The starting design is a helical minibinder of 70 residues that lies against a fascin domain-containing protein from Cherax quadricarinatus, on a surface made largely of loops.

Target sequence: MQSRISEAKYTTRRRRSTRSSERRVQYRELYIRKFRLQGDYALYLSPAPAGGVLDVAAQRSNSPNEECFRVHTFDVLTPFPEGGQVAVLETYNGGRFLHGTSSGNLSLTSEGNDVTSLSQIDGRFFLLHSPLGASHYRIKHITTGLYLSAGQERVSLVTFDSRGFAGNARFEVFSCSRS

Starting binder sequence: GKKKRTLEDLAPYERELLDRAVAKAREEGEDPEEYLEEMRKAPDADDFADVFEELLEKDPEGYAEVLARR

In silico complex, binder last:
């Protein structure tokens, strides 16, 4: 008969190495937000036209809420060290969810199941975090650790480099008008 | 204009965060002076904050512990 002491030791080691079980989530509430790229131009994170995923674009007076997202927020059992808000991002128009893959690619897809029932972090989850003393947020894809960054033609997931790409990954967060 | 921050302006808890991250980076064979120099050169608080955050993530457990106590 095997000793339970051996099994207890393995269980203890699992606890130390298992971050995903400590990162279980519980749905909290919904906000409607838009994300302005910091800088001299009023460019907002937006669904890209015609087969793209995301870009940054100026608000159009004749296309209300095109830049708006349903920000589904979650409580997390073990808070991230830097704090922040765990969220799933859904386009306000069209109801598509932002995904990041393990390779750092983005996609927008319709979901077949209720987002409010999600209990574990996966590729849909982002951390909205403001660094200490900053006036901006960074939008971190949790499973890859990569950040949303505005390139010249599209938004992508990149390694954050505070010395080279910081301005392209700085977003200001605003409430959207309901219309 | 954006405000400038300096290493001399850190609150006590921020100083503790910095000291722990510097020690951790050195234990792992990294040179924290590159981060400190970029923080000194930072033209505003946002540039400073981004470099500071990158350094603080070298010691994520210390980051969490210090913030929980403030």
């Amino acid at each position: 008969m095997q000793s339970r002491i051996s099994e207890a030791k393995y269980t203890t080691r699992r606890r130390r190495s298992t971050r995903s079980s400590e990162r279980r989530v519980q749905y909290r509430e919904l906000y409607i937000r838009k994300f302005r790229l910091q800088g001299d131009y009023a460019l907002y994170l937006s669904p890209a036209p015609a087969g793209g995923v995301l870009d940054v674009a100026a608000q159009r007076s004749n296309s209300p809420n095109e830049e708006c997202f349903r920000v589904h927020t979650f409580d997390v059992l073990t808070p991230f060290p830097e704090g922040g808000q765990v969220a799933v991002l859904e386009t306000y128009n069209g109801g598509r969810f932002l995904h990041g893959t393990s390779s750092g690619n983005l996609s927008l897809t319709s979901e077949g199941n209720d987002v409010t029932s999600l209990s574990q972090i996966d590729g849909r989850f982002f951390l909205l975090h403001s660094p200490l003393g900053a006036s901006h947020y960074r939008i971190k894809h949790i499973t890859t650790g990569l950040y949303l960054s505005a390139g010249q033609e599209r938004v992508s997931l990149v390694t954050f480099d505070s010395r080279g790409f910081a301005g392209n990954a700085r977003f200001e967060v605003f409430s959207c008008s309901r219309s | 204009g954006k405000k400038k921050r300096t290493l001399e302006d850190l609150a006590p808890y921020e100083r503790e965060l910095l000291d722990r991250a510097v020690a951790k980076a050195r234990e792992e064979g990294e040179d924290p002076e590159e981060y400190l120099e970029e923080m000194r050169k930072a033209p505003d608080a946002d540039d400073f904050a981004d470099v500071f955050e990158e350094l603080l993530e070298k010691d994520p457990e210390g980051y969490a512990e210090v913030l929980a106590r403030r």

Helix 3 of the binder makes most of the contacts, presenting the acidic D46, D47, D50, E53 and E54 to a target patch that includes H129, H136, R138, S162 and R170. Helix 4 rests against target P81 and E82, and helix 2 reaches target R163. Every verdict on binding comes from a prediction, with structures and outcomes alike computed rather than measured.

Binder A64, in helix 4, rests against target P81. What does A64->D do?

Result: The design ranks worse, and A64 stays. Aspartate still touches target P81, but a proline ring probably offers little to a charged group that prefers water.

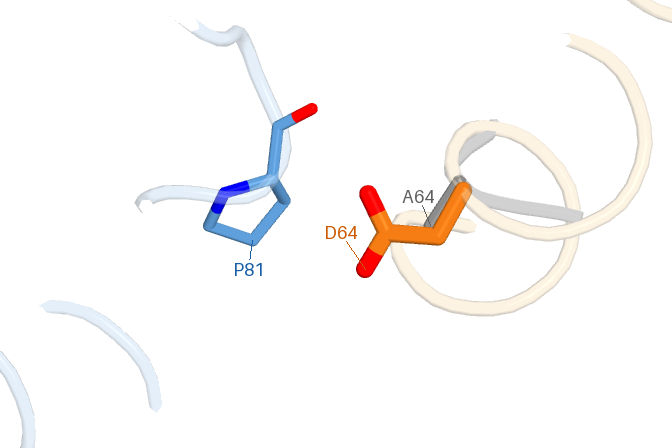
A64->D beside target P81, with the old binder laid onto the new pose, the old side chain gray, the new one orange and the target blue. Dashes in these pictures mark polar contacts in a single prediction; only those that persist from model to model count as bonds in the text.

Binder D46, in helix 3, hydrogen bonds to target Q38, S135 and H136, and through its backbone to target R170. How does D46->N fare?

Result: The substitution is predicted to be very harmful and is dropped. The variant cannot be placed reliably on the target. Asparagine is similar in size but loses the charge and trades an acceptor oxygen for a donor group, which may undo this hydrogen-bond network.

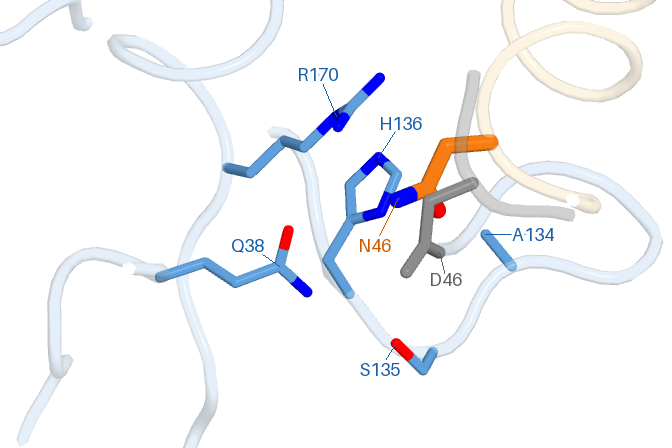
D46->N laid onto the earlier pose, among target Q38, S135, H136 and R170.

Binder E54, in helix 3, hydrogen bonds to target S162 and lies near the like-charged target D161. What follows from E54->D?

Result: The change is predicted to be harmless but no help, so E54 stays. Aspartate keeps the hydrogen bonds and adds a salt bridge to target R138 and contact with target F160. It also remains near target D161, and the added contacts bring no evident benefit.

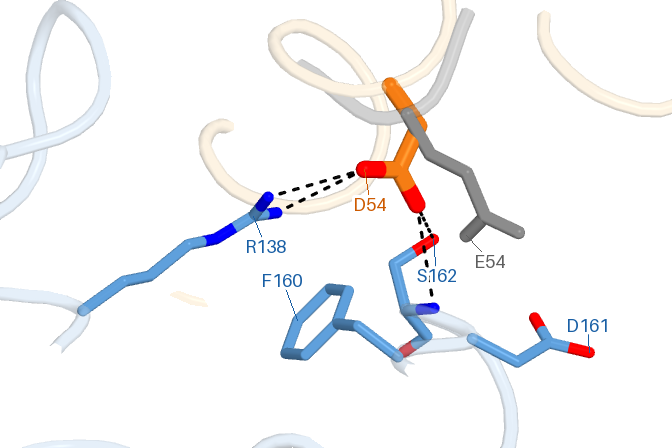
E54->D with target R138, F160, D161 and S162.

Binder R70, at the end of the chain, has no steady contact with the target. What is the effect of R70->Q?

Result: The predicted effect is positive, and Q70 joins the best design so far. Glutamine makes no steady contact either, and binder D46 loses its backbone hydrogen bond to target R170. The contacts do not explain the gain.

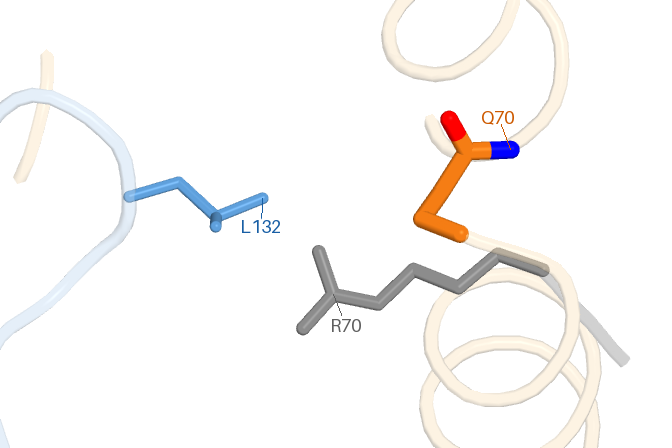
R70->Q, shown with target L132.

Binder Y63, in helix 4, leans on target E82. How does Y63->R compare?

Result: It is predicted to strengthen binding and is carried forward. Arginine lies against both target P81 and E82, while binder D46, A49 and E53 gain contacts with target S135, P131 and F160, respectively. A long, positive side chain plausibly suits a proline next to an acid, although no salt bridge appears.

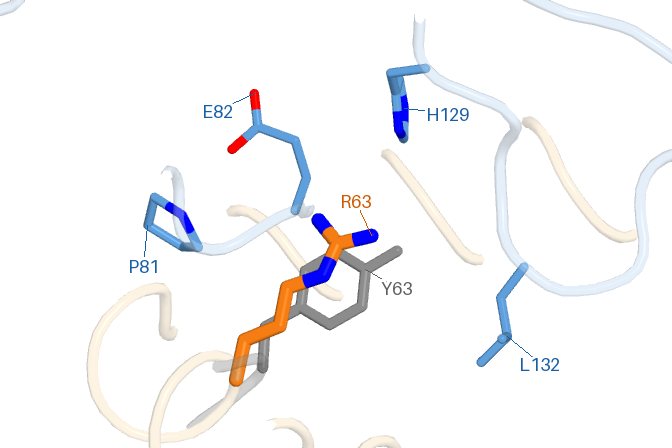
Y63->R near target P81, E82, H129 and L132.

Binder E38, in helix 2, rests on target R163, and binder L67, in helix 4, grazes target P81. What happens with E38->G and L67->D together?

Result: The pair gives a poorer predicted binder, and neither is kept. G38 has no steady contact, while D67 still only grazes the proline. Binder R63 gains a hydrogen bond to the backbone of target P81, but helix 3 loses some packing against target P131, F160 and S162. Glycine may loosen helix 2, though either substitution could be responsible.

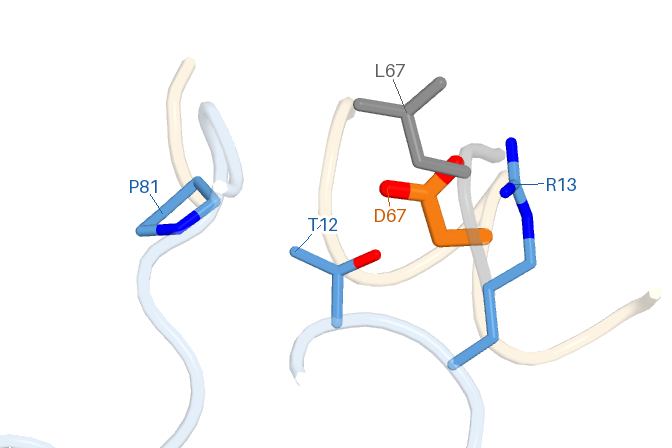
L67->D with target T12, R13 and P81, the old binder laid onto the new pose.

In helix 3, binder E53 hydrogen bonds to target H129 and touches target P131 and F160, while binder E54 touches target F160 and hydrogen bonds to target S162. What do E53->D and E54->Q do together?

Result: They are predicted to be helpful, and both enter the best design so far. D53 keeps the hydrogen bond and forms a salt bridge with target R138. Q54 bonds to the backbone of target F160 and S162 as well as the serine side chain, and binder E34 gains a salt bridge with target R163. An amide can donate to backbone oxygens and may sit more easily near target D161, but the credit cannot be divided between the substitutions.

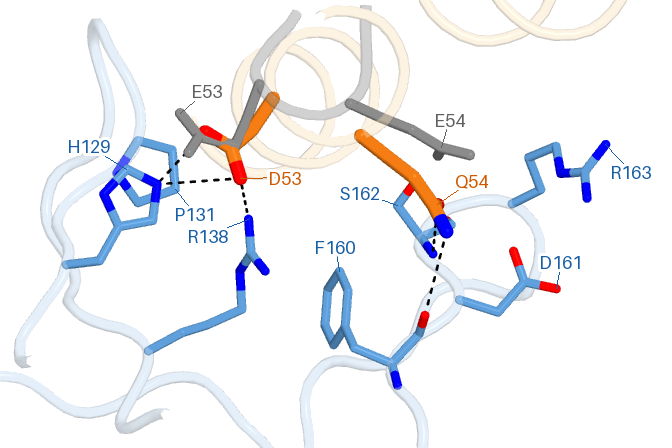
E53->D and E54->Q with target H129, R138, F160, D161 and S162.

Binder D46 still hydrogen bonds to target Q38, S135 and H136, and binder L67 just brushes target P81. How do D46->S and L67->Y fare?

Result: This combination ranks worse and is set aside. Serine bonds to target Q38 and H136 but not S135. Tyrosine settles against target E82, P131 and L132, bonding to the leucine's backbone, while binder D53 loses target H129 and binder P60 loses target P81. The new contacts may come at the expense of more useful ones.

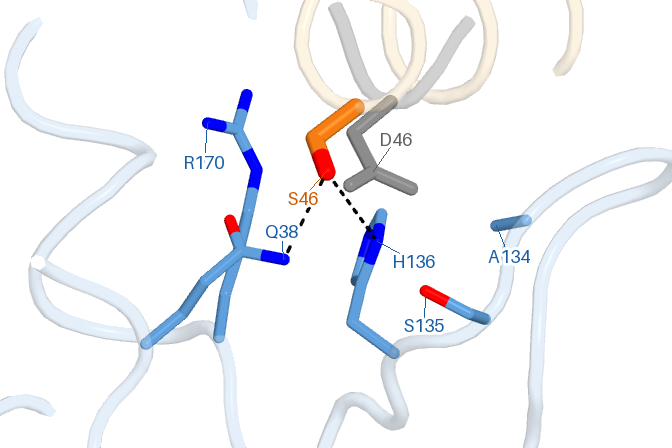
D46->S among target Q38, S135, H136 and R170.

Binder L17, in helix 1, makes glancing contact with target L132. What does L17->F do?

Result: It is predicted to weaken binding greatly, so L17 stays. Phenylalanine makes fuller contact with target L132, which does not explain the loss. The larger ring might disturb the binder's own packing.

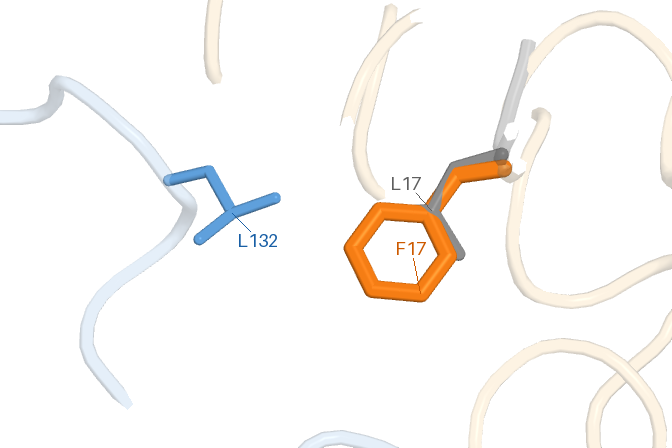
L17->F beside target L132.

Binder L56, in helix 3, also brushes target L132. What comes of L56->H?

Result: The predicted effect is strongly negative, and L56 is retained. Histidine has no steady target contact, and binder R63 and A64 both come away from target P81. Leucine may help hold helix 4 in position.

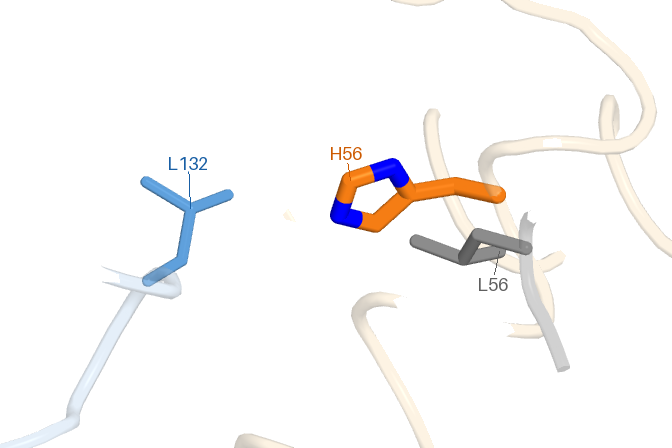
L56->H, shown with target L132.

Binder A49, in helix 3, sits against target A134. How does A49->E compare?

Result: The design ranks far worse, and alanine stays. Glutamate still touches target A134, but binder D46 loses its hydrogen bond to the backbone of target S135 and picks up contact with target R170. A long, charged side chain probably fits poorly so close to this loop.

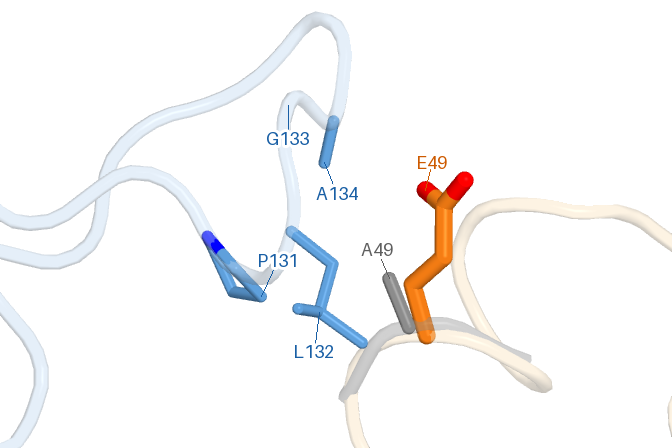
A49->E beside target P131, L132, G133 and A134.

Binder R63 lies against target P81 and E82. What does R63->Y, restoring the starting residue, do in the best design so far?

Result: It gives a much poorer predicted binder, so R63 remains. Tyrosine touches only target E82, and binder E57 again comes near that like charge. This supports the inference that arginine suits the acidic loop.

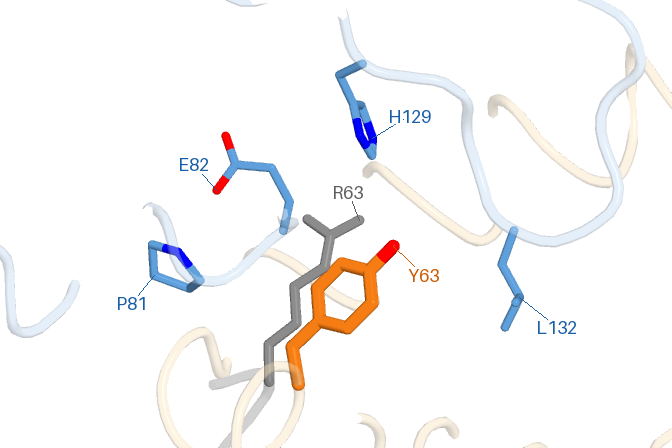
R63->Y near target P81, E82, H129 and L132.

Binder E34, in helix 2, forms a salt bridge with target R163. What is the effect of E34->S?

Result: The predicted effect is neutral, and E34 stays. Serine hardly reaches target R163, suggesting that the salt bridge contributes little, perhaps because water competes for both charges.

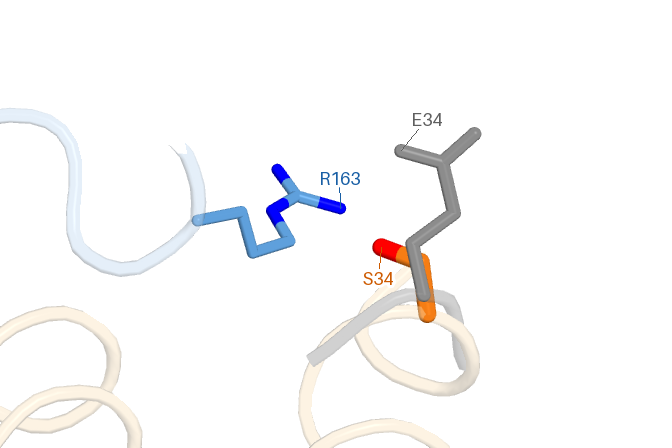
E34->S beside target R163.

Binder D46 has its hydrogen bonds to target Q38, S135 and H136. What happens with D46->G?

Result: Binding is predicted to weaken, and aspartate is kept. Glycine only skims target H136 and R170, and the missing side-chain hydrogen bonds are the likely cause. The contacts do not show why asparagine cost more in the starting design.

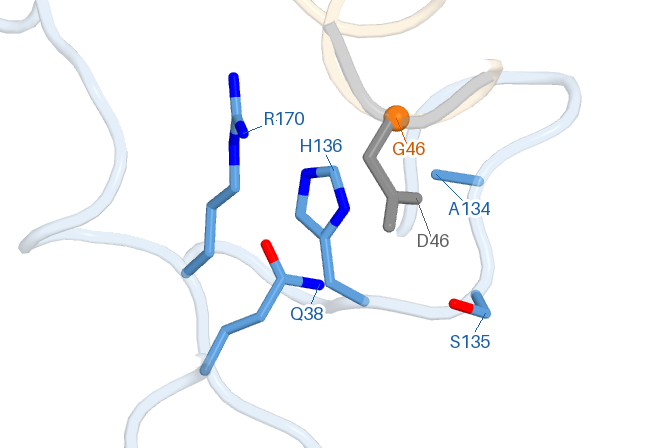
D46->G among target Q38, S135, H136 and R170.

Binder Q54 hydrogen bonds to target F160 and S162, and binder L56 lightly touches target L132. What do Q54->I and L56->W do together?

Result: The step is predicted to be very harmful, and both are discarded. The pose shifts: isoleucine touches target F160 without hydrogen bonds, and tryptophan meets target P81 and E82 as binder R63 and A64 lose that proline. Histidine at position 56 cost the same helix 4 contacts, but here the lost glutamine bonds may also matter.

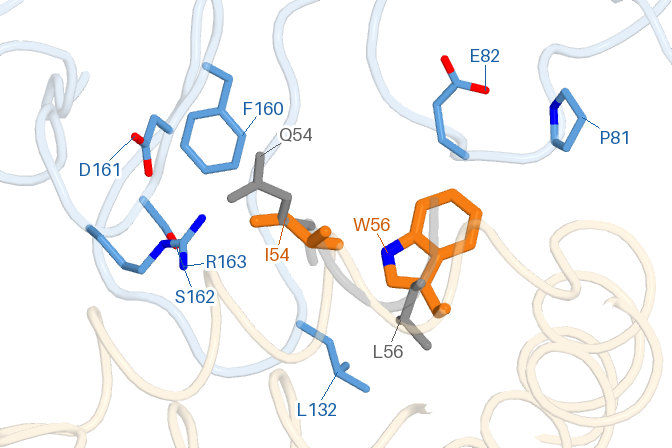
Q54->I and L56->W with target P81, E82, L132, F160 and S162.

Binder V51, in helix 3, rests against target S162. How does V51->I fare?

Result: The design ranks about the same, and V51 stays. Isoleucine keeps that contact, and binder K2 gains a hydrogen bond to target Q38. There seems to be room for the extra carbon but no reward for it.

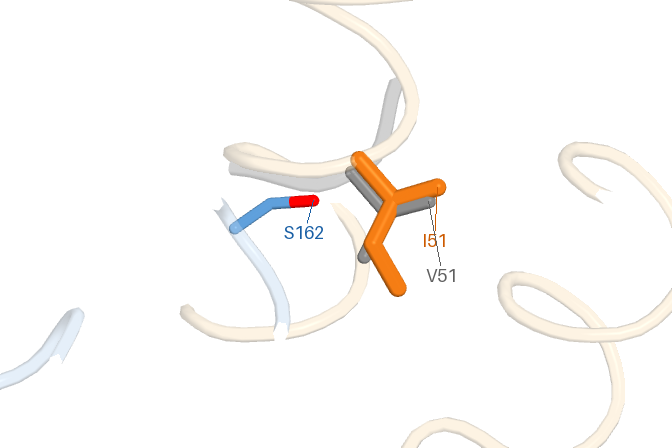
V51->I beside target S162.

The best design overall carries E53->D, E54->Q, Y63->R and R70->Q. It ranks far better than the start, and its interface is predicted with confidence.

Final binder sequence: GKKKRTLEDLAPYERELLDRAVAKAREEGEDPEEYLEEMRKAPDADDFADVFDQLLEKDPEGRAEVLARQ

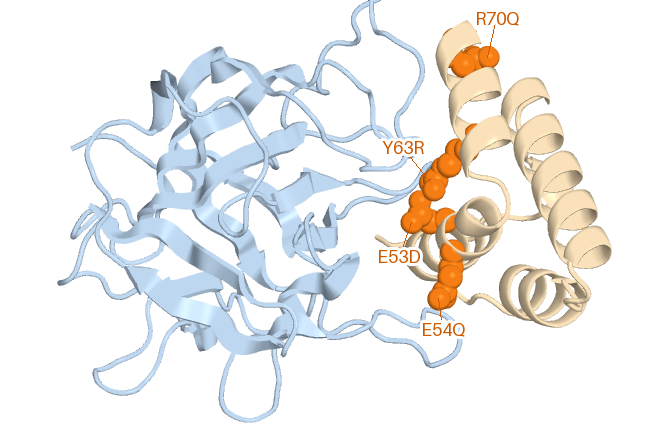
The final complex, with the target pale blue, the binder pale orange and the side chains that differ from the start as orange spheres.

Against this target, the predictions favor an acidic helix 3. Binder position 46 prefers aspartate, bonded to target Q38, S135 and H136. Binder D47 and D50 pair with target R170, and D50 also with target R138, though neither was varied. Binder D53 and Q54 are favored as a pair, the acid meeting target H129 and R138 and the amide meeting the backbone of target F160 and S162. Around this center, the predictions favor arginine at binder position 63, beside target P81 and E82, and small alanines at binder positions 49 and 64. Glutamine is preferred to arginine at binder position 70 for no visible reason, while positions 34 and 51 tolerate the changes tried.

The predictions argue against replacing binder D46, putting acids in place of A49 or A64, or swapping L17 or L56 for aromatic side chains, even where a larger residue touches more of the target.